# A minibinder interface on the Ras-associating domain of RASSF7

The starting design was a 75-residue minibinder that laid one strand alongside a strand of its target and gathered its sheet and two helices around a neighbouring target helix. The target was the Ras-associating domain of human Ras association domain-containing protein 7.

Target sequence: AAMELKVWVDGIQRVVCGVSEQTTCQEVVIALAQAIGQTGRFVLVQRLREKERQLLPQECPVGAQATCGQFASDVQFVLRRTGP

Starting design: SEEEEKEIIDQLEEAVEWFDGEEFKDGKLYLKKGDKEFYVRIEGKKERKKFRKNMKKYKKLFKKALKKYKKKLNQ

Modelled complex:
């Protein structure tokens, strides 16, 4: 079943649709970078309250969100530029 | 660093691969690679107009950047 992933990009929340449990952070990053027309190096950051975790390119954000258990609905994803 | 350059190349190579199935309609940027398909919703009249105007330019920008970094790594 297709899912949606909401990601903050420069203060604007954007939606990536058609994601699954197998969709990687790299795929999400690429989609968003293309949508904003920027070629730099990006990572996806998982934010829960005041804690942040930078996700690896091969990680799956759906699965990472699920590991937060009952707090999964509080998880936010942020696209963060890390290089030129 | 060489590691940072390889990471950028990896992202750009995959991005270029996804561009082959790229289509923008009804405010959605569709990306396709093989059997995988997903899309990014682009909301708002201003944002949609901007993306439609620049879509081909962005595609060229990514391809050009990939060539640039591959050349640099091989030196």
């Amino acid at each position: 079943a297709a899912m949606e992933l909401k990601v903050w990009v420069d203060g604007i929340q954007r939606v990536v649709c058609g994601v699954s449990e197998q969709t990687t952070c790299q795929e999400v990053v690429i989609a968003l970078a293309q949508a904003i027309g920027q070629t730099g190096r990006f990572v996806l950051v998982q934010r829960l309250r005041e804690k942040e975790r930078q996700l690896l390119p091969q990680e799956c954000p759906v699965g990472a969100q699920a590991t937060c258990g009952q707090f999964a609905s509080d998880v936010q994803f942020v696209l963060r530029r890390t290089g030129p | 660093s060489e590691e940072e350059e390889k990471e950028i190349i990896d992202q750009l190579e995959e991005a270029v691969e996804w561009f082959d199935g790229e289509e923008f309609k009804d405010g959605k940027l569709y990306l396709k690679k093989g059997d995988k398909e997903f899309y990014v919703r682009i909301e708002g009249k201003k944002e949609r107009k901007k993306f439609r105007k620049n879509m081909k330019k962005y595609k060229k920008l990514f391809k050009k950047a990939l060539k640039k970094y591959k050349k640099k790594l091989n030196q």

On the binder's third strand, Y39 and R41 formed backbone hydrogen bonds with target C17 and V15. Binder W18, F19, L29, L31, F38 and V40 covered the target helix between E27 and A35, while binder F62 lay across the end of that helix and the following loop.

All structures and outcomes here were computed, with each verdict resting on a predicted complex rather than an experiment. Each variant was made from, and compared with, the best design so far, called the working design.

## The paired strand and its surroundings

The first variant combined D10S, L29Y, Y39L and A65T, and left predicted binding about the same. Binder Y29 added a hydrogen bond to target Q34, and leucine preserved both the pairing and the packing with target C17. Binder Q11, meanwhile, exchanged its hydrogen bonds to target Q26 and F42 for one to the G40 backbone.

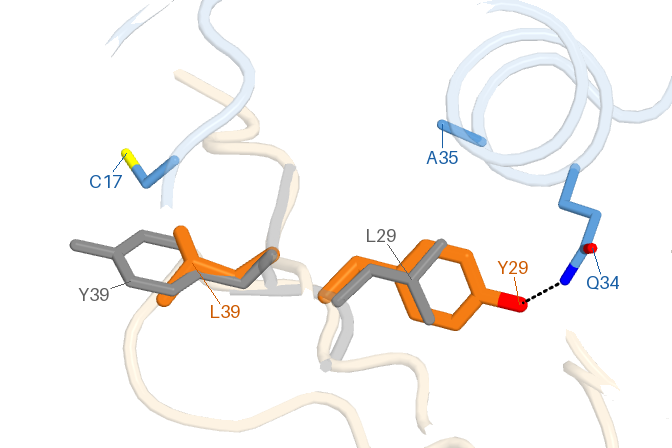
Y39L and L29Y are shown near target C17, Q34 and A35, with old side chains gray, new ones orange and target residues blue. The close-ups each come from a single predicted structure, whose polar contacts are dashed; the text goes by what most predictions agree on, which may be fewer bonds.

E22I with Y39V produced a large predicted loss. Binder E22 had only grazed target Q34, while binder Y39 had paired with target C17. The variant could not be placed reliably on the target, so no contacts explain the result.

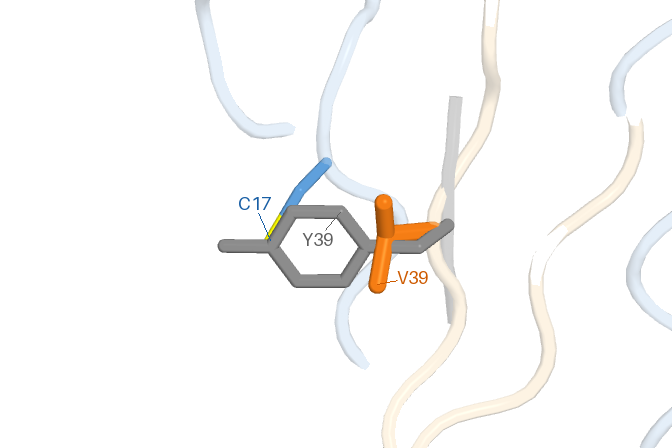
Y39V is shown beside target C17.

After F19H and R41N, predicted affinity was essentially unchanged. Histidine stayed against target Q34 and added a hydrogen bond. Asparagine gave up the salt bridge to target E4 but kept the backbone bond to target V15, suggesting that the bridge was dispensable.

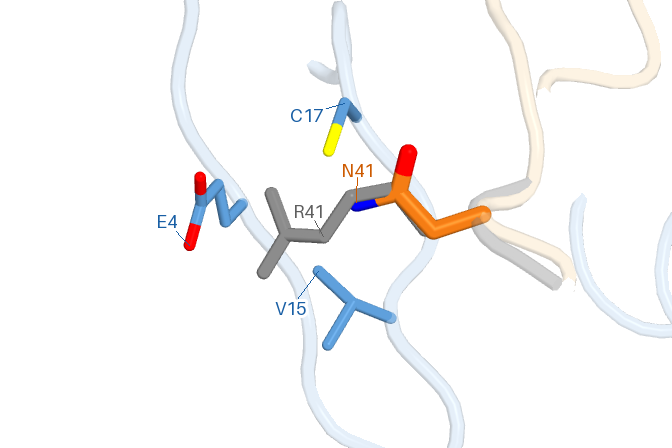
R41N is shown with target E4, V15 and C17.

E7R, E22S and A65L together made no clear difference in silico. Reversing the charge at binder position 7 removed a salt bridge to target R41, and leucine rested on target T39 as alanine had. This ion pair also appeared inessential.

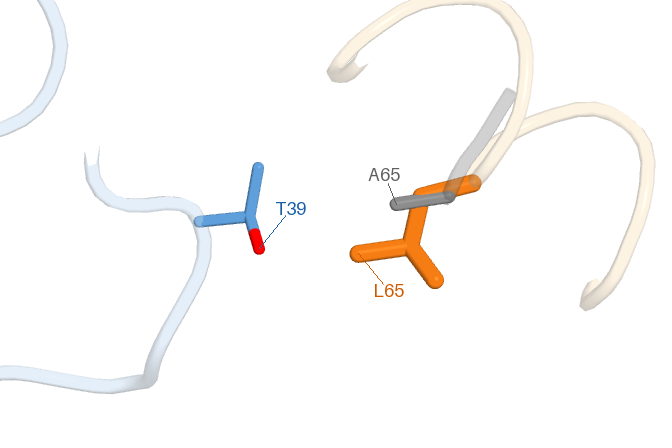
A65L is shown beside target T39.

Predicted binding held steady with E4Q, V40E and R41V. The edits at binder positions 4 and 41 each removed a salt bridge. Binder E40 traded valine's packing against target A31 and A35 for contact with target L32 and a bridge to target R14, which may have compensated.

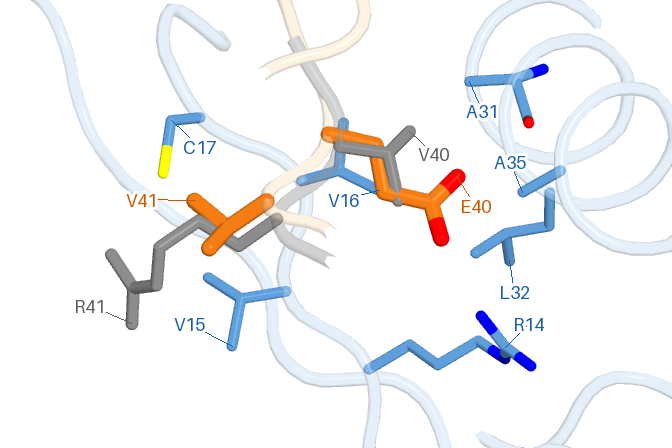
V40E and R41V are shown with target R14, V15, A31, L32 and A35.

R41F and E47F were predicted to impair binding slightly. The rings lay against target V15 and C17, and target R14 and A35, respectively, but the salt bridges to target E4 and R14 disappeared. The added nonpolar contact apparently did not quite repay the combined change.

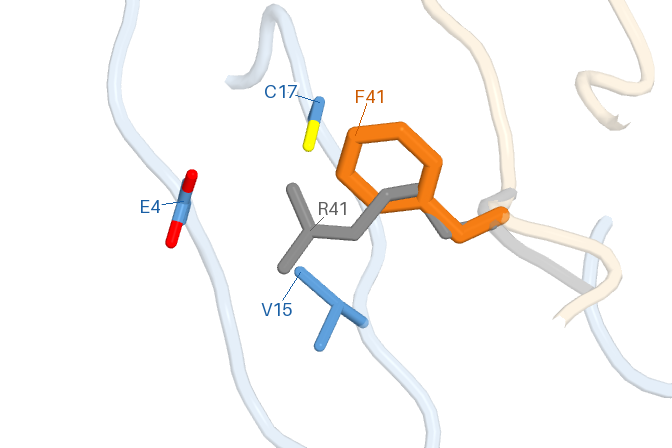
R41F is shown with target E4, V15 and C17.

## Between the target's strand and helix

With E14Q, Y39L and V40M, predicted affinity fell. Glutamine removed a like-charge approach to target E27, and methionine reached beyond valine's partners to target V16 and L32, while binder L29 lost target A35. Y39L had already appeared in a neutral variant, so crowding by methionine was a plausible cause, although it was not isolated.

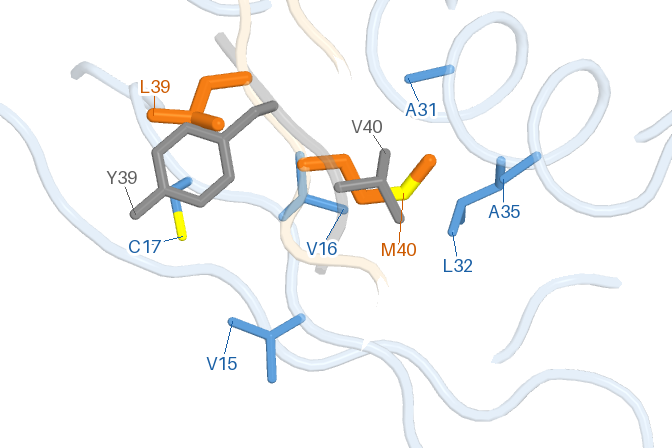
V40M and Y39L are shown with target V16, C17, A31, L32 and A35.

A15H and L31E made predicted binding much weaker. Histidine pressed against target Q26, E27 and I30, where alanine had scarcely reached the helix, and glutamate lost leucine's contact with target A31. The binder shifted its pose. Either added bulk in a tight space or a charge on a nonpolar patch could have been responsible.

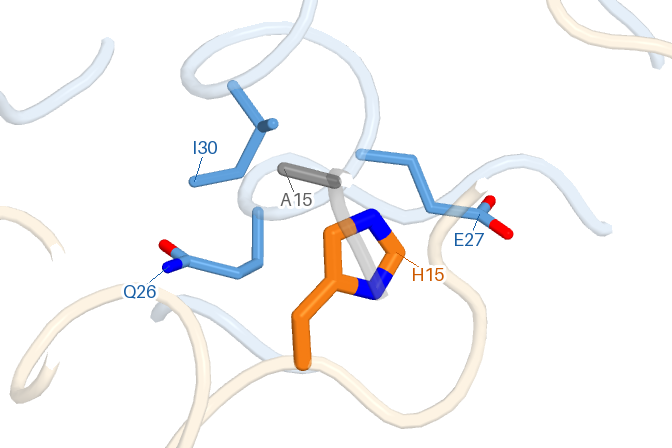
A15H is shown with target Q26, E27 and I30, the old binder overlaid on the new pose.

D10E, F38L and R41E made predicted binding stronger. Phenylalanine had touched target V16, G18, E27 and A31, whereas leucine settled against target G18, V19 and E27. Binder E41 kept its backbone bond and packed against target V15 and C17, despite approaching the like charge of target E4; binder E10 made no lasting contact. A better fit along the strand was the likeliest explanation. All three edits entered the working design, which until then had remained the starting sequence.

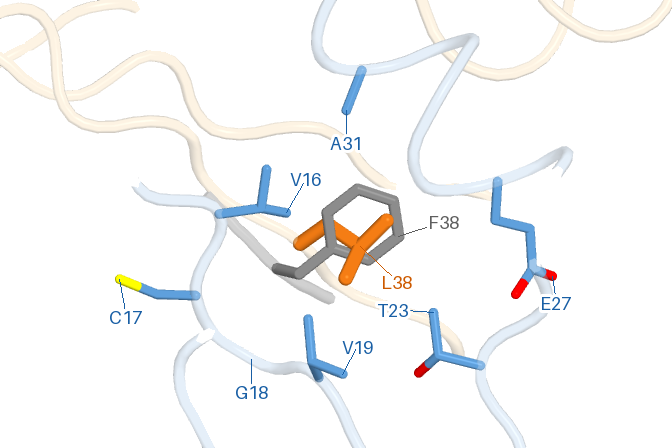
F38L is shown with target V16, G18, V19, E27 and A31.

The variant carrying W18Y, L38I, E41R and A65L underperformed by a wide margin in silico. Tyrosine lost tryptophan's contact with target E27, and isoleucine touched target V16 instead of leucine's partners. Binder F62 also lost target A33 and G37. Restoring the salt bridge to target E4 did not offset these changes.

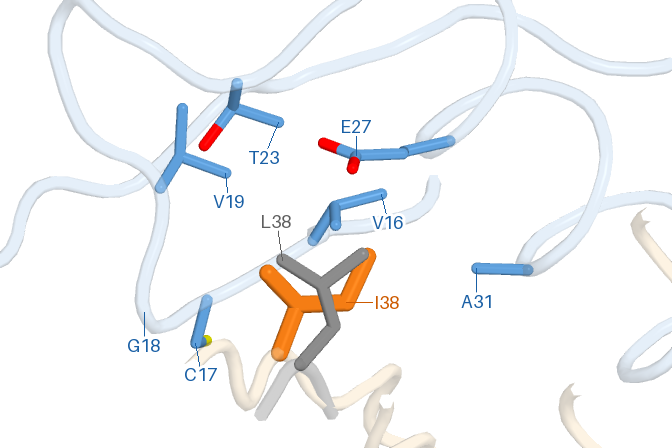
L38I is shown with target V16, G18, V19 and E27.

Q11T, W18Y, L38I and Y69K gave a predicted loss. Threonine hydrogen-bonded to target Q26, and tyrosine this time bonded to target E27, but lysine approached the like charge of target R41. Isoleucine again moved to target V16, suggesting that branching near the backbone suited this site poorly. Because L38I and W18Y always came together, their effects could not be separated.

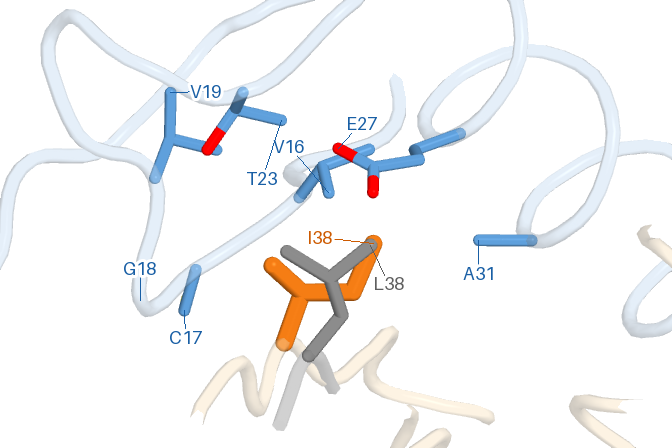
L38I is shown among target V16 to V19, T23, E27 and A31.

## The end of the target helix and the strand edge

Y39S and Y58H gave a slight predicted gain. Serine shed the ring's packing against target C17 but kept the backbone pairing, which needs no particular side chain. Histidine stayed against target G37 and added a hydrogen bond to the target Q34 backbone, perhaps exploiting the free carbonyls typical of a helix end. Both edits were carried forward.

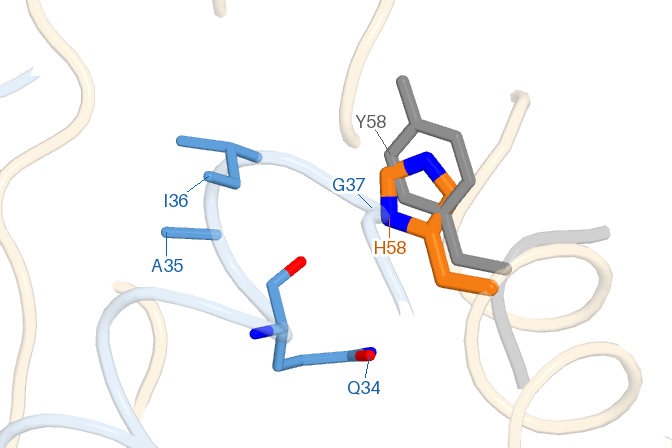
Y58H is shown with target Q34, A35, I36 and G37.

H58Y with Y69I performed about as well as the working design in silico. Tyrosine exchanged the bond to target Q34 for packing against target I36, and isoleucine lost a marginal contact with target P84. Histidine's hydrogen bond was therefore probably not decisive by itself.

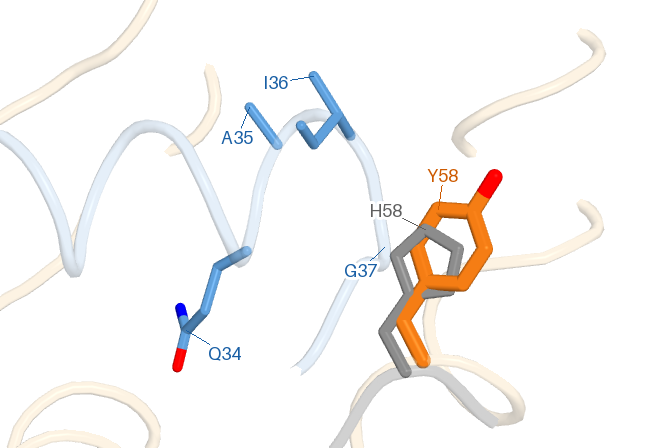
H58Y is shown beside target Q34 to G37.

Following F19Y, S39Y, V40I and E41F, predicted affinity fell sharply. Binder Y19 lost target I30, while binder Y39 regained packing against target C17. Isoleucine, like methionine earlier, extended to target V16 and L32, and binder F41 lacked the backbone bond to target V15. The accumulated bulk may have disturbed the strand pairing.

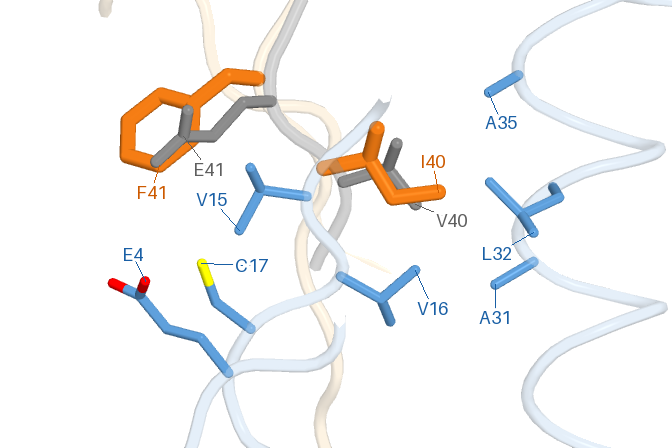
V40I and E41F are shown with target V15, V16, C17, L32 and A35.

A15S, E41P and K60R had little effect on predicted binding. Serine loosened the contact with target I30, and binder position 60 remained outside the interface. Proline, which has no amide hydrogen, lost the backbone bond to target V15, but kept the packing against target V15 and C17 and removed the like charge near target E4. These effects may have cancelled.

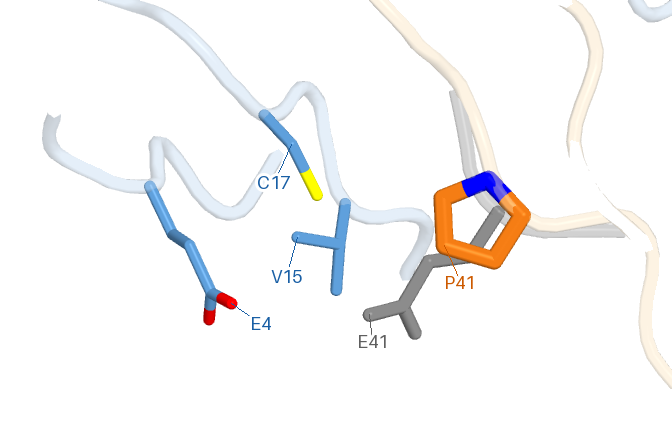
E41P is shown with target E4, V15 and C17.

## Contacts from the binder's helices

S39Y and F62L were predicted to impair binding. Tyrosine restored packing against target C17, but leucine held none of phenylalanine's contacts with target A33, Q34, Q38 and T39. Since earlier working designs had tolerated Y39, the missing ring at binder position 62 was the more likely cause.

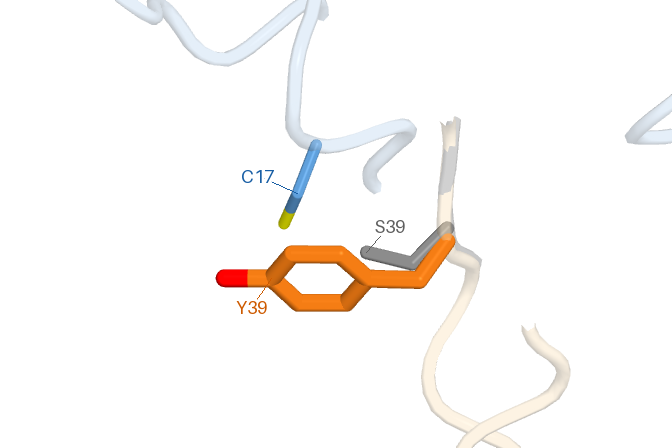
S39Y is shown beside target C17.

Q11F, E41P, L61N and Y69R were predicted to improve binding. Binder Q11 had been only loosely engaged, whereas phenylalanine packed against target Q26, V29 and I30. Proline again lay against target V15 and C17, and binder position 61 remained marginal. Arginine hydrogen-bonded to the target P84 backbone, although it neared the like charge of target R41. Covering more of the helix's nonpolar face plausibly helped, but no edit was isolated, and all four were kept.

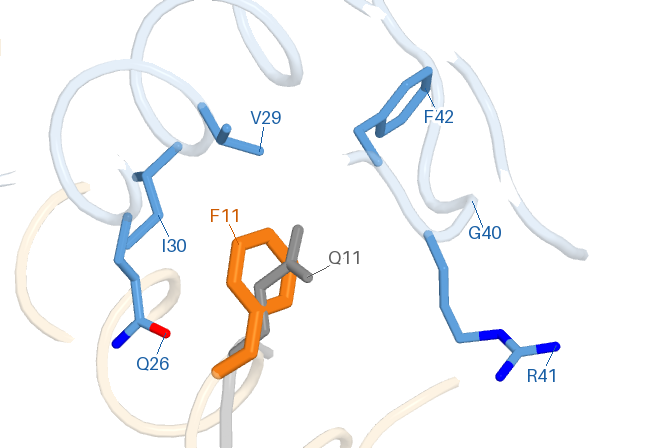
Q11F is shown with target Q26, V29, I30 and G40 to F42.

## The interface as a whole

This last variant was the best overall, with far stronger predicted binding than the start and a confidently modelled interface. Its net edits were D10E, Q11F, F38L, Y39S, R41P, Y58H, L61N and Y69R.

Final design: SEEEEKEIIEFLEEAVEWFDGEEFKDGKLYLKKGDKELSVPIEGKKERKKFRKNMKKHKKNFKKALKKRKKKLNQ

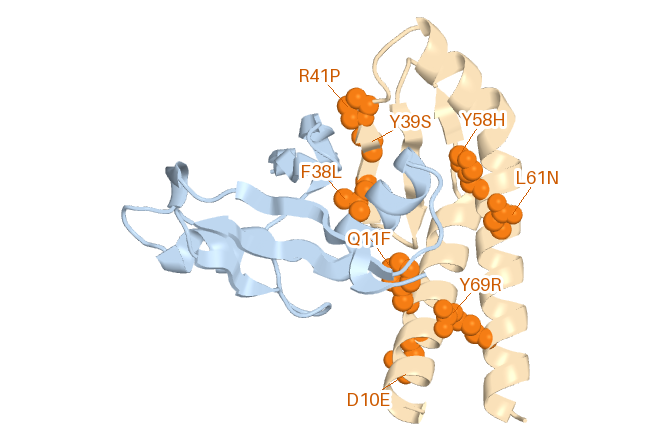
The whole final complex is shown with the target pale blue, the binder pale orange and side chains that differ from the start as orange spheres.

The predictions favored close nonpolar coverage of the target helix. On the binder, this meant aromatic F11, W18 and F19 and a small residue at position 15 around target I30, L31 against target A31, and F62 across the helix end and loop. Along the binder's strand they favored leucine at 38, backbone pairing with target C17 at 39, where serine sufficed, and a compact valine at 40, although glutamate was tolerated there. Binder position 41 accepted several side chains, including proline, and position 58 accepted histidine or tyrosine.

The predictions disfavored variants with larger hydrophobic residues at binder position 40, phenylalanine at 41, isoleucine at 38 with tyrosine at 18, histidine at 15 with a charge at 31, isoleucine at 22 with valine at 39, or leucine at 62. Each of these cautions came from combined edits. Overall, side-chain fit appeared to matter more than preserving the peripheral salt bridges.